Nanobody edits against a Bacteroidota RNA-binding protein

The target is an RNA-binding protein from Bacteroidota, or possibly one domain of it. Its site is mostly helical, with hydrophobic side chains lying among polar and charged ones. All structures and binding outcomes here are model predictions, and none is an experimental finding.

Target sequence: MRRSNTQSLSEVLKQYIEENRMERKLKEVDIVQGWENLLGKTIARYTRNIYIRNRILYVEITSAVVKNELFLMREEICRRINENAGDEMITRIVFK

Starting nanobody: QVQLQESGGGLVQAGGSLRLSCAASGSISSFNILGWYRQAPGKQRELVAVILNGLISYADSVKGRFTISRDNAKNTVYLQMDSLRPEDTAVYYCNAKDFASREYDYWGQGTQVTVSS

Predicted starting complex, target first:
Amino acid sequence: MRRSNTQSLSEVLKQYIEENRMERKLKEVDIVQGWENLLGKTIARYTRNIYIRNRILYVEITSAVVKNELFLMREEICRRINENAGDEMITRIVFK
Amino acid sequence: QVQLQESGGGLVQAGGSLRLSCAASGSISSFNILGWYRQAPGKQRELVAVILNGLISYADSVKGRFTISRDNAKNTVYLQMDSLRPEDTAVYYCNAKDFASREYDYWGQGTQVTVSS
Repeated sequence: MRRSNTQSLSEVLKQYIEENRMERKLKEVDIVQGWENLLGKTIARYTRNIYIRNRILYVEITSAVVKNELFLMREEICRRINENAGDEMITRIVFK
Repeated sequence: QVQLQESGGGLVQAGGSLRLSCAASGSISSFNILGWYRQAPGKQRELVAVILNGLISYADSVKGRFTISRDNAKNTVYLQMDSLRPEDTAVYYCNAKDFASREYDYWGQGTQVTVSS
């Protein structure tokens, strides 16, 4: 049915899906690595963990005072992250 | 220990403009957060504008009318207030936060802004 020189529709779709999944993963890594550049060294020092899951950015901050200040800025931080990525990578931020 | 002093408040007609200044006794370049808050009589203090690193955020009620800026060489934070409305009447406070300092949170004495209709 299929020949070595001809791709099936299934093979094309699978390749497309994998390329898009990898592109999103690379953008997610860029967001996490760019946290210090976005918010500065002091805030980065208080950040214990940062990751994206299901389009939510989870950030663990070791200072309650710093956490409260970031919470007030959360919408602007989220907007800037998506602008820098050129895509709506996250829909909101959760501070832990 | 850094001290903050606001100036530039006063009485202005609706639709007018004012520029508030906040002079710091020390360098403002080391602060993590610089901002302006306001408090009307009988109301809670509310955020007006804030600078965090390179990010600037405004309260919805002042977007497009107010502009926060800083001049590190003069150790001064500014709030340009245009198209003023009577509901902007309040005491305006300058605020600076340094997460590395024992005195984390610094506030000015406030300057009165009164907008008459």

Numbering runs sequentially along each chain, with no antibody scheme. At the start, the binder's CDR1 sets N32 against target T42 and I33 against target E69. In CDR2, L52 lies on target L39, I43 and M73, N53 hydrogen-bonds to the backbone of target N37 and L38, and L55 touches target L38 and R80. In CDR3, K97 forms a salt bridge with target E69, while F99 rests on target I43, V66 and E69.

Every edit is in the binder. Each mutant is made from and compared with the best design so far, the incumbent.

1. N53→A with L55→F ranks lower. Alanine gives up the group that hydrogen-bonds to the target backbone, and phenylalanine puts a rigid ring where leucine meets target L38 and R80. No reliable pose emerges to show which matters.

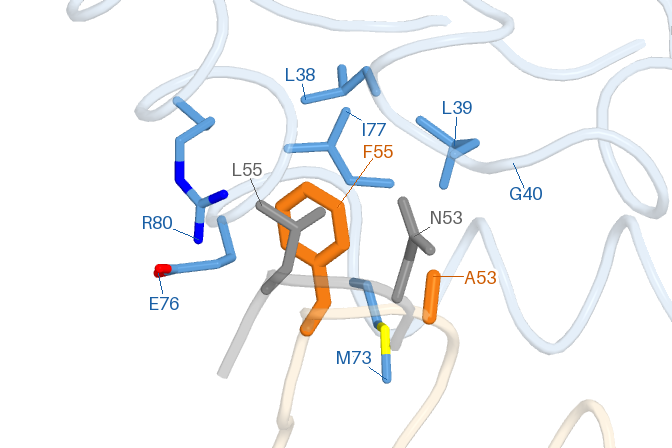
L55→F and N53→A near target L38, L39 and R80, with old side chains gray, new ones orange and target residues blue. In every panel, a dashed line is a polar contact in that particular model; a bond that most other predictions lack is treated as absent in the text.

2. I33→V with A100→G ranks higher and becomes the incumbent. The shorter V33 keeps its contact with target E69. G100 grazes target T42 and R45, where alanine had no steady partner. Binder F99 gains target V65, although CDR2 loses some contact around target N37 and L39. Less bulk may let CDR3 settle closer, but neither edit is isolated.

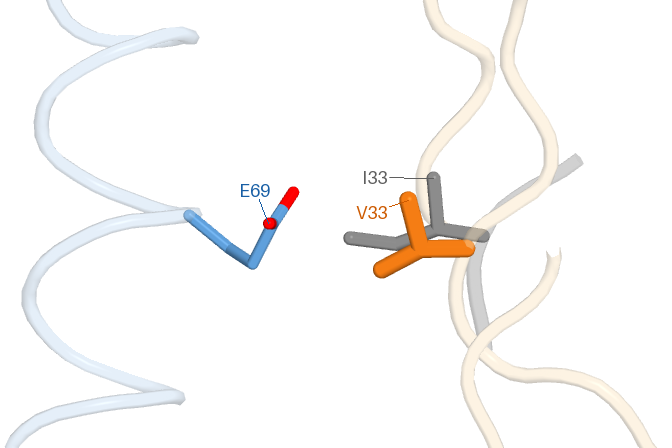
I33→V beside target E69.

3. N53→Y with S57→K ranks about level, so the incumbent stays. Y53 trades a hydrogen bond to the target L38 backbone for contact with target G40. Serine at 57 touches only target M73, whereas lysine also reaches target L72 and forms a salt bridge with target E76. A gain and a loss may be cancelling.

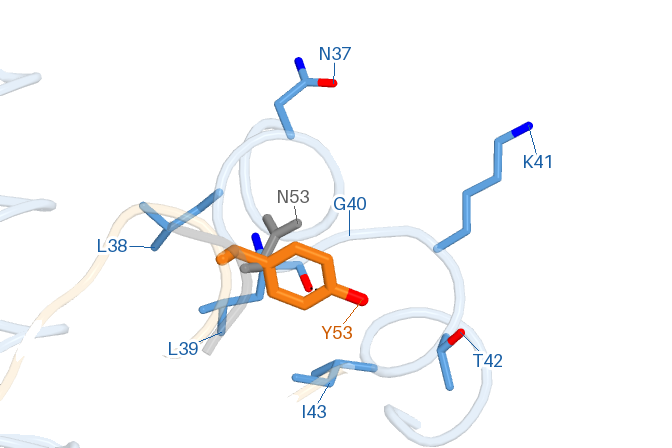
N53→Y beside target L38, L39 and G40.

4. The mutant N32→Y ranks lower. Tyrosine keeps target T42, adds I43 and hydrogen-bonds to the L39 backbone, but binder L55 loses target R80. The large ring may nudge CDR2 out of place, costing more than the new contacts return.

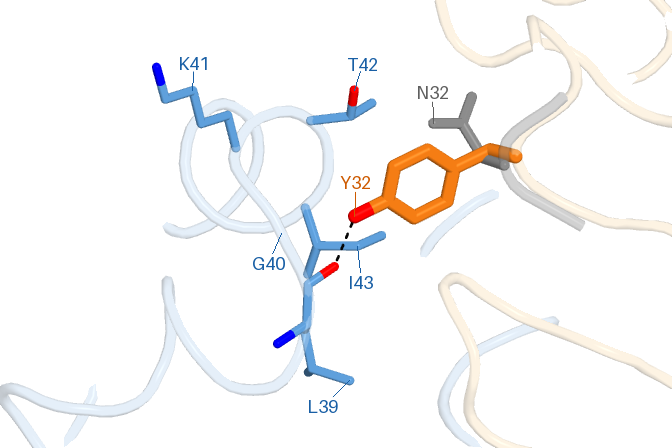
N32→Y near target L39, T42 and I43.

5. With K97→R and F99→Y, the design ranks far lower and has no dependable pose. Arginine retains the charge that pairs with target E69 but is bulkier. Tyrosine brings a hydroxyl toward the hydrophobic target I43, V65 and V66. Either could upset the fit.

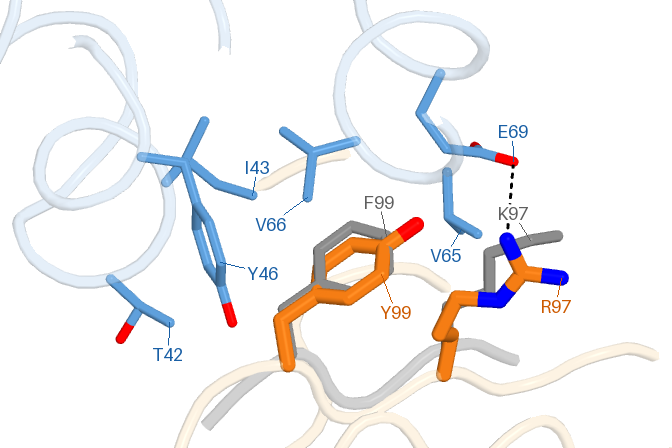
F99→Y and K97→R near target I43, V66 and E69.

6. L52→M plus N53→L also ranks far lower, leaving the binder's placement uncertain. In the incumbent, L52 lies against target E69, L70 and M73, and N53 bonds to the target L38 backbone. Both replacements are hydrophobic, so shape probably matters here as well as greasiness.

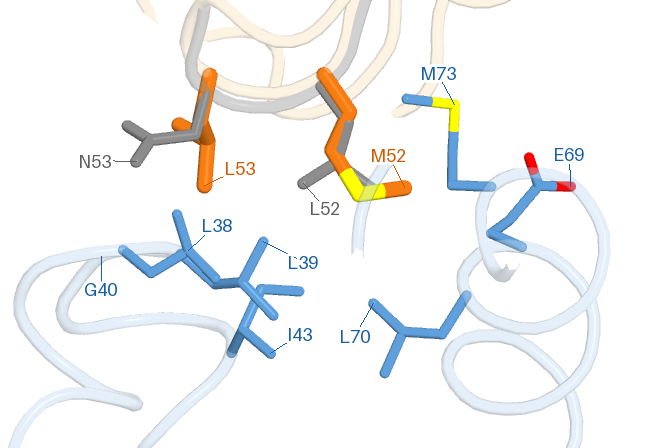
L52→M and N53→L near target L39, L70 and M73.

7. Pairing L55→R with F99→V gives a far lower rank and no trustworthy pose. Arginine would put a positive charge near target R80, where leucine also touches target L38 and I77. Valine is probably too short to cover the surface under the F99 ring.

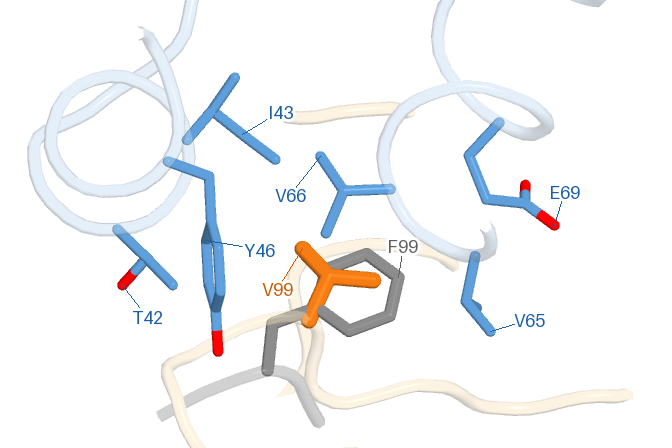
F99→V laid onto the earlier design's pose, near target I43, V66 and E69.

8. L52→Q with L55→K ranks far lower. The two leucines cover a largely hydrophobic patch that includes target L38, L70, M73 and I77. Burying an amide and a charge there is likely to be costly, though the complex is too uncertain to confirm it.

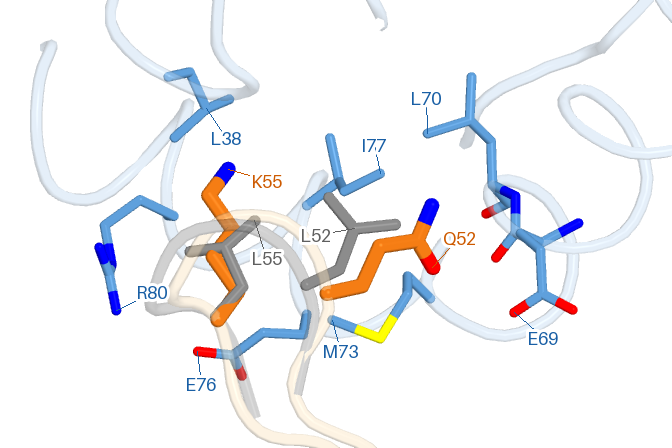
L52→Q and L55→K laid onto the earlier design's pose, near target L70, M73 and R80.

9. For V33→H with G100→A, the rank is far lower and the pose unresolved. Histidine adds a ring beside target E69, and alanine restores a methyl group near target T42 and R45. Crowding is a plausible cause at either position.

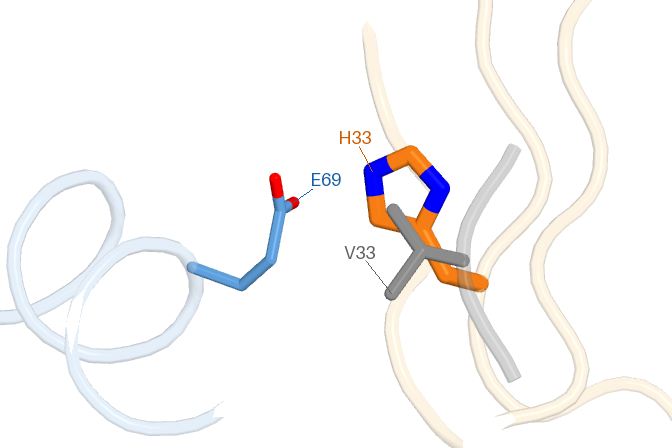
V33→H beside target E69.

10. I56→N with S57→N leaves the rank essentially unchanged and is not kept. Position 56 only brushes target M73 and E76 with either side chain. N57 keeps target M73 and adds a hydrogen bond to the target L72 backbone, with no evident benefit.

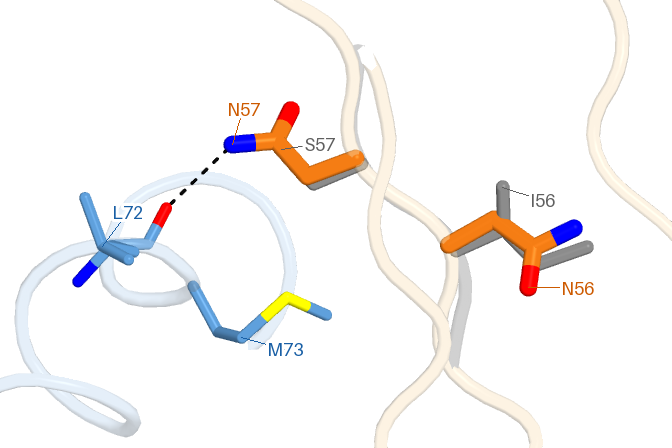
S57→N and I56→N near target L72 and M73.

11. F31→M with S101→E ranks higher, making this mutant the incumbent. Neither position touches the target steadily, before or after. Elsewhere, binder K97 gains target V65 and binder F99 rests on target Y46. The effect may work through loop shape, but direct contacts do not explain it.

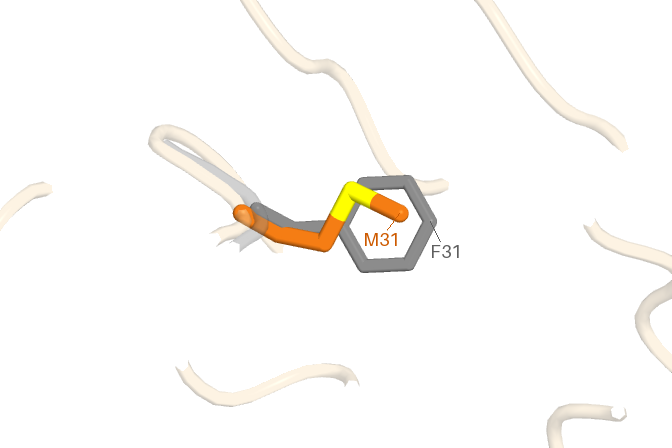
F31→M, with no target residue close enough to draw.

12. S57→K alone ranks higher and is carried forward. As in mutant 3, lysine extends beyond target M73 to L72 and forms a salt bridge with target E76. Its long hydrocarbon stem and charged tip suit a hydrophobic patch bordered by an acid. Around it, binder L55 trades target L38 and M73 for I77, L52 gains target I43, and G100 bonds through its backbone to target Y46. Binder D60 also no longer sits close to the like-charged target E75. In hindsight, Y53 may have masked this benefit in mutant 3, although the background differed.

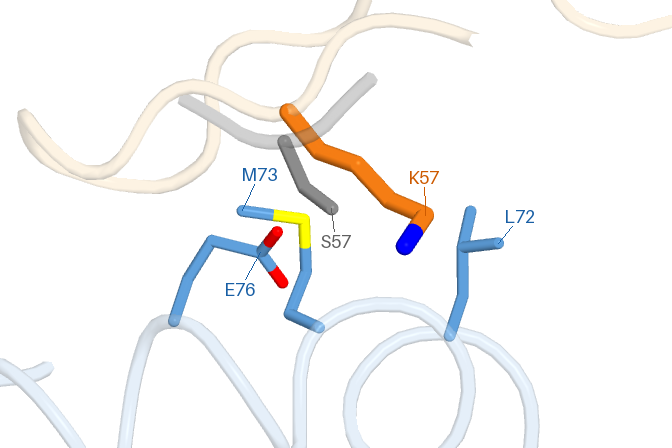
S57→K beside target L72, M73 and E76.

13. N32→P with N53→D ranks far lower, with no convincing pose. Proline constrains the CDR1 backbone where it meets target T42. Aspartate cannot donate the hydrogen bonds that N53 makes to the target L38 and L39 backbone, and it may repel the carbonyls there.

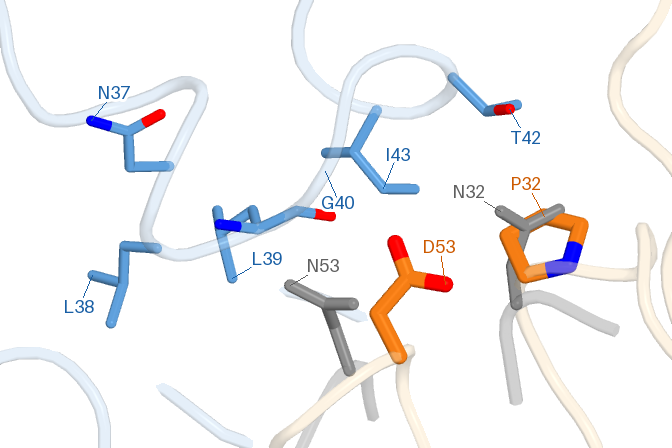
N53→D and N32→P near target L38, L39 and T42.

14. Combining V33→A and F99→T sends the rank far lower, and the binder finds no settled position. Both edits remove hydrophobic bulk near target E69. Threonine also withdraws the ring from target Y46, V65 and V66, probably leaving a gap.

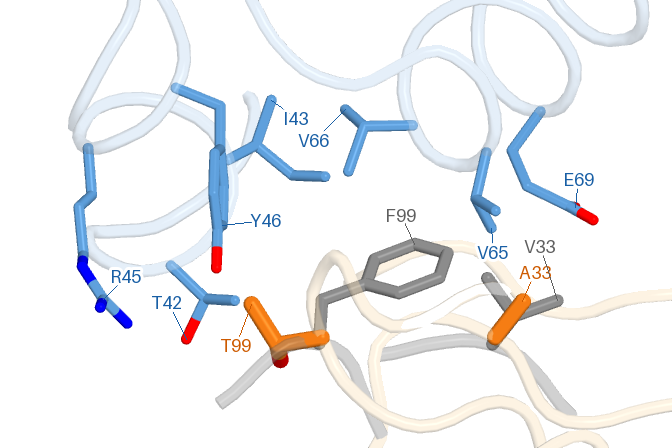
F99→T and V33→A near target Y46, V66 and E69.

15. K97→G with G100→I ranks far lower, again without a reliable pose. Glycine removes the salt bridge to target E69. Isoleucine adds a branched side chain where the binder backbone comes close enough to bond with target Y46, so it may not fit.

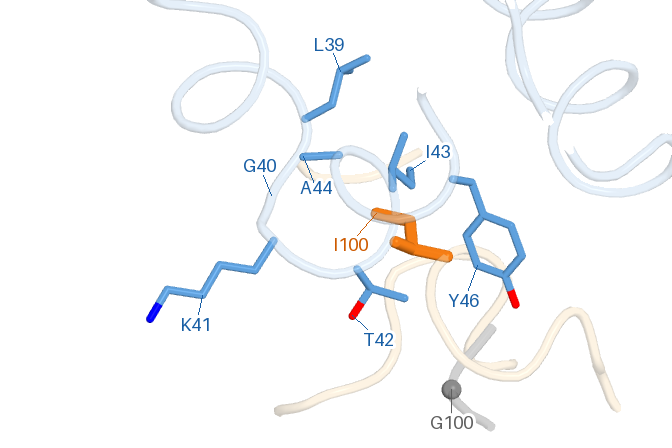
G100→I laid onto the earlier design's pose, near target T42, I43 and Y46.

16. G54→W with K57→W ranks far lower. Glycine only skims target R80, while W54 lies on it and on target L38, bonding to the L38 backbone. W57 keeps target L72 and M73 but loses the E76 salt bridge. That loss may contribute, as may strain from replacing a loop glycine.

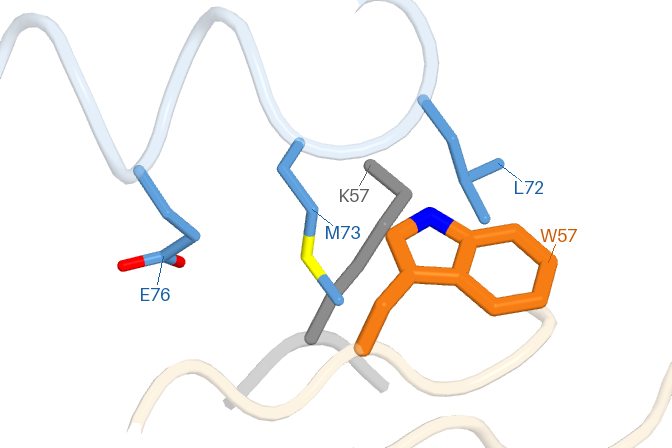
K57→W beside target L72, M73 and E76.

17. N53→A with F99→W ranks higher and takes over as incumbent. A53 still touches target L39, without asparagine's hydrogen bonds. W99 covers target I43, Y46, V66 and E69, and its backbone bond goes to target R45 instead of Y46. Binder G100 loses its bond to target Y46, but binder E103 now rests on that residue and hydrogen-bonds to it. Binder L55 gains target E76. The broader ring plausibly fills the site better, though neither edit is tested alone. Since alanine is tolerated here, L55→F becomes the likelier problem in mutant 1.

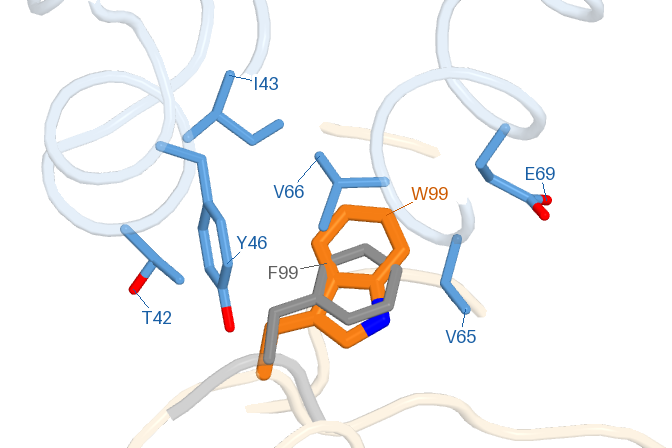
F99→W among target I43, Y46, V66 and E69.

18. N32→A with L55→T ranks far lower, and the pose shifts. Neither shorter side chain holds a steady contact, so position 32 loses target T42 and position 55 loses target E76, I77 and R80. Binder L52 also leaves target I43, and E103 loses its bond to target Y46. One or both edited positions probably help keep the binder aligned.

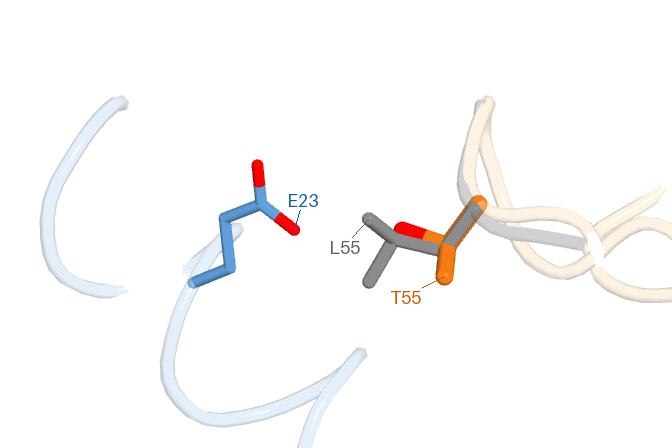
L55→T, with the old binder laid onto the new pose and target E23 drawn.

Mutant 17 is the best design overall, ranking far higher than the start with a confidently predicted interface. It carries F31→M, I33→V, N53→A, S57→K, F99→W, A100→G and S101→E.

Final nanobody: QVQLQESGGGLVQAGGSLRLSCAASGSISSMNVLGWYRQAPGKQRELVAVILAGLIKYADSVKGRFTISRDNAKNTVYLQMDSLRPEDTAVYYCNAKDWGEREYDYWGQGTQVTVSS

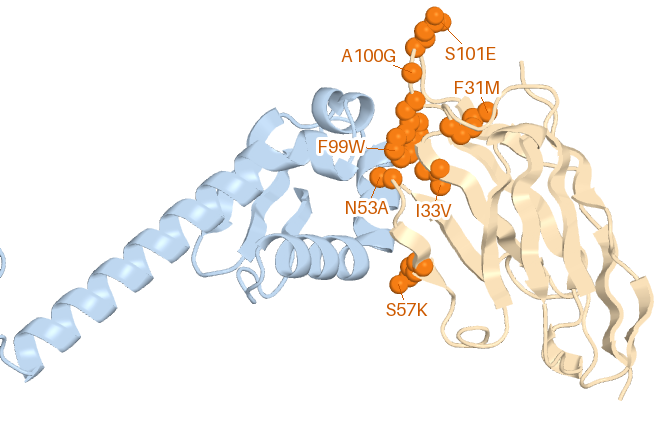
The whole final complex, with the target pale blue, the binder pale orange and side chains that differ from the start as orange spheres.

For this target, the predictions favor hydrophobic cover of the helices, with polar partners at the edges. In CDR3, they favor a large aromatic, W99, over target I43, Y46, V66 and E69. Next to it, G100 lets the backbone bond to target R45, E103 hydrogen-bonds to target Y46 and S63, and K97 lies against target E69, though without a steady salt bridge in the final model.

In CDR2, they favor leucines at 52 and 55, covering target I43, L70, M73, I77 and R80, and a long positive side chain at 57 to reach target E76. Alanine suffices at 53. In CDR1, modestly sized N32 and V33 suit target T42 and E69.

The predictions disfavor a bulky ring at 32, polar or charged replacements for the two leucines, small residues at 99, added bulk at 100 and loss of either lysine. Only the first of these is tested alone, so the rest are inferences from paired edits.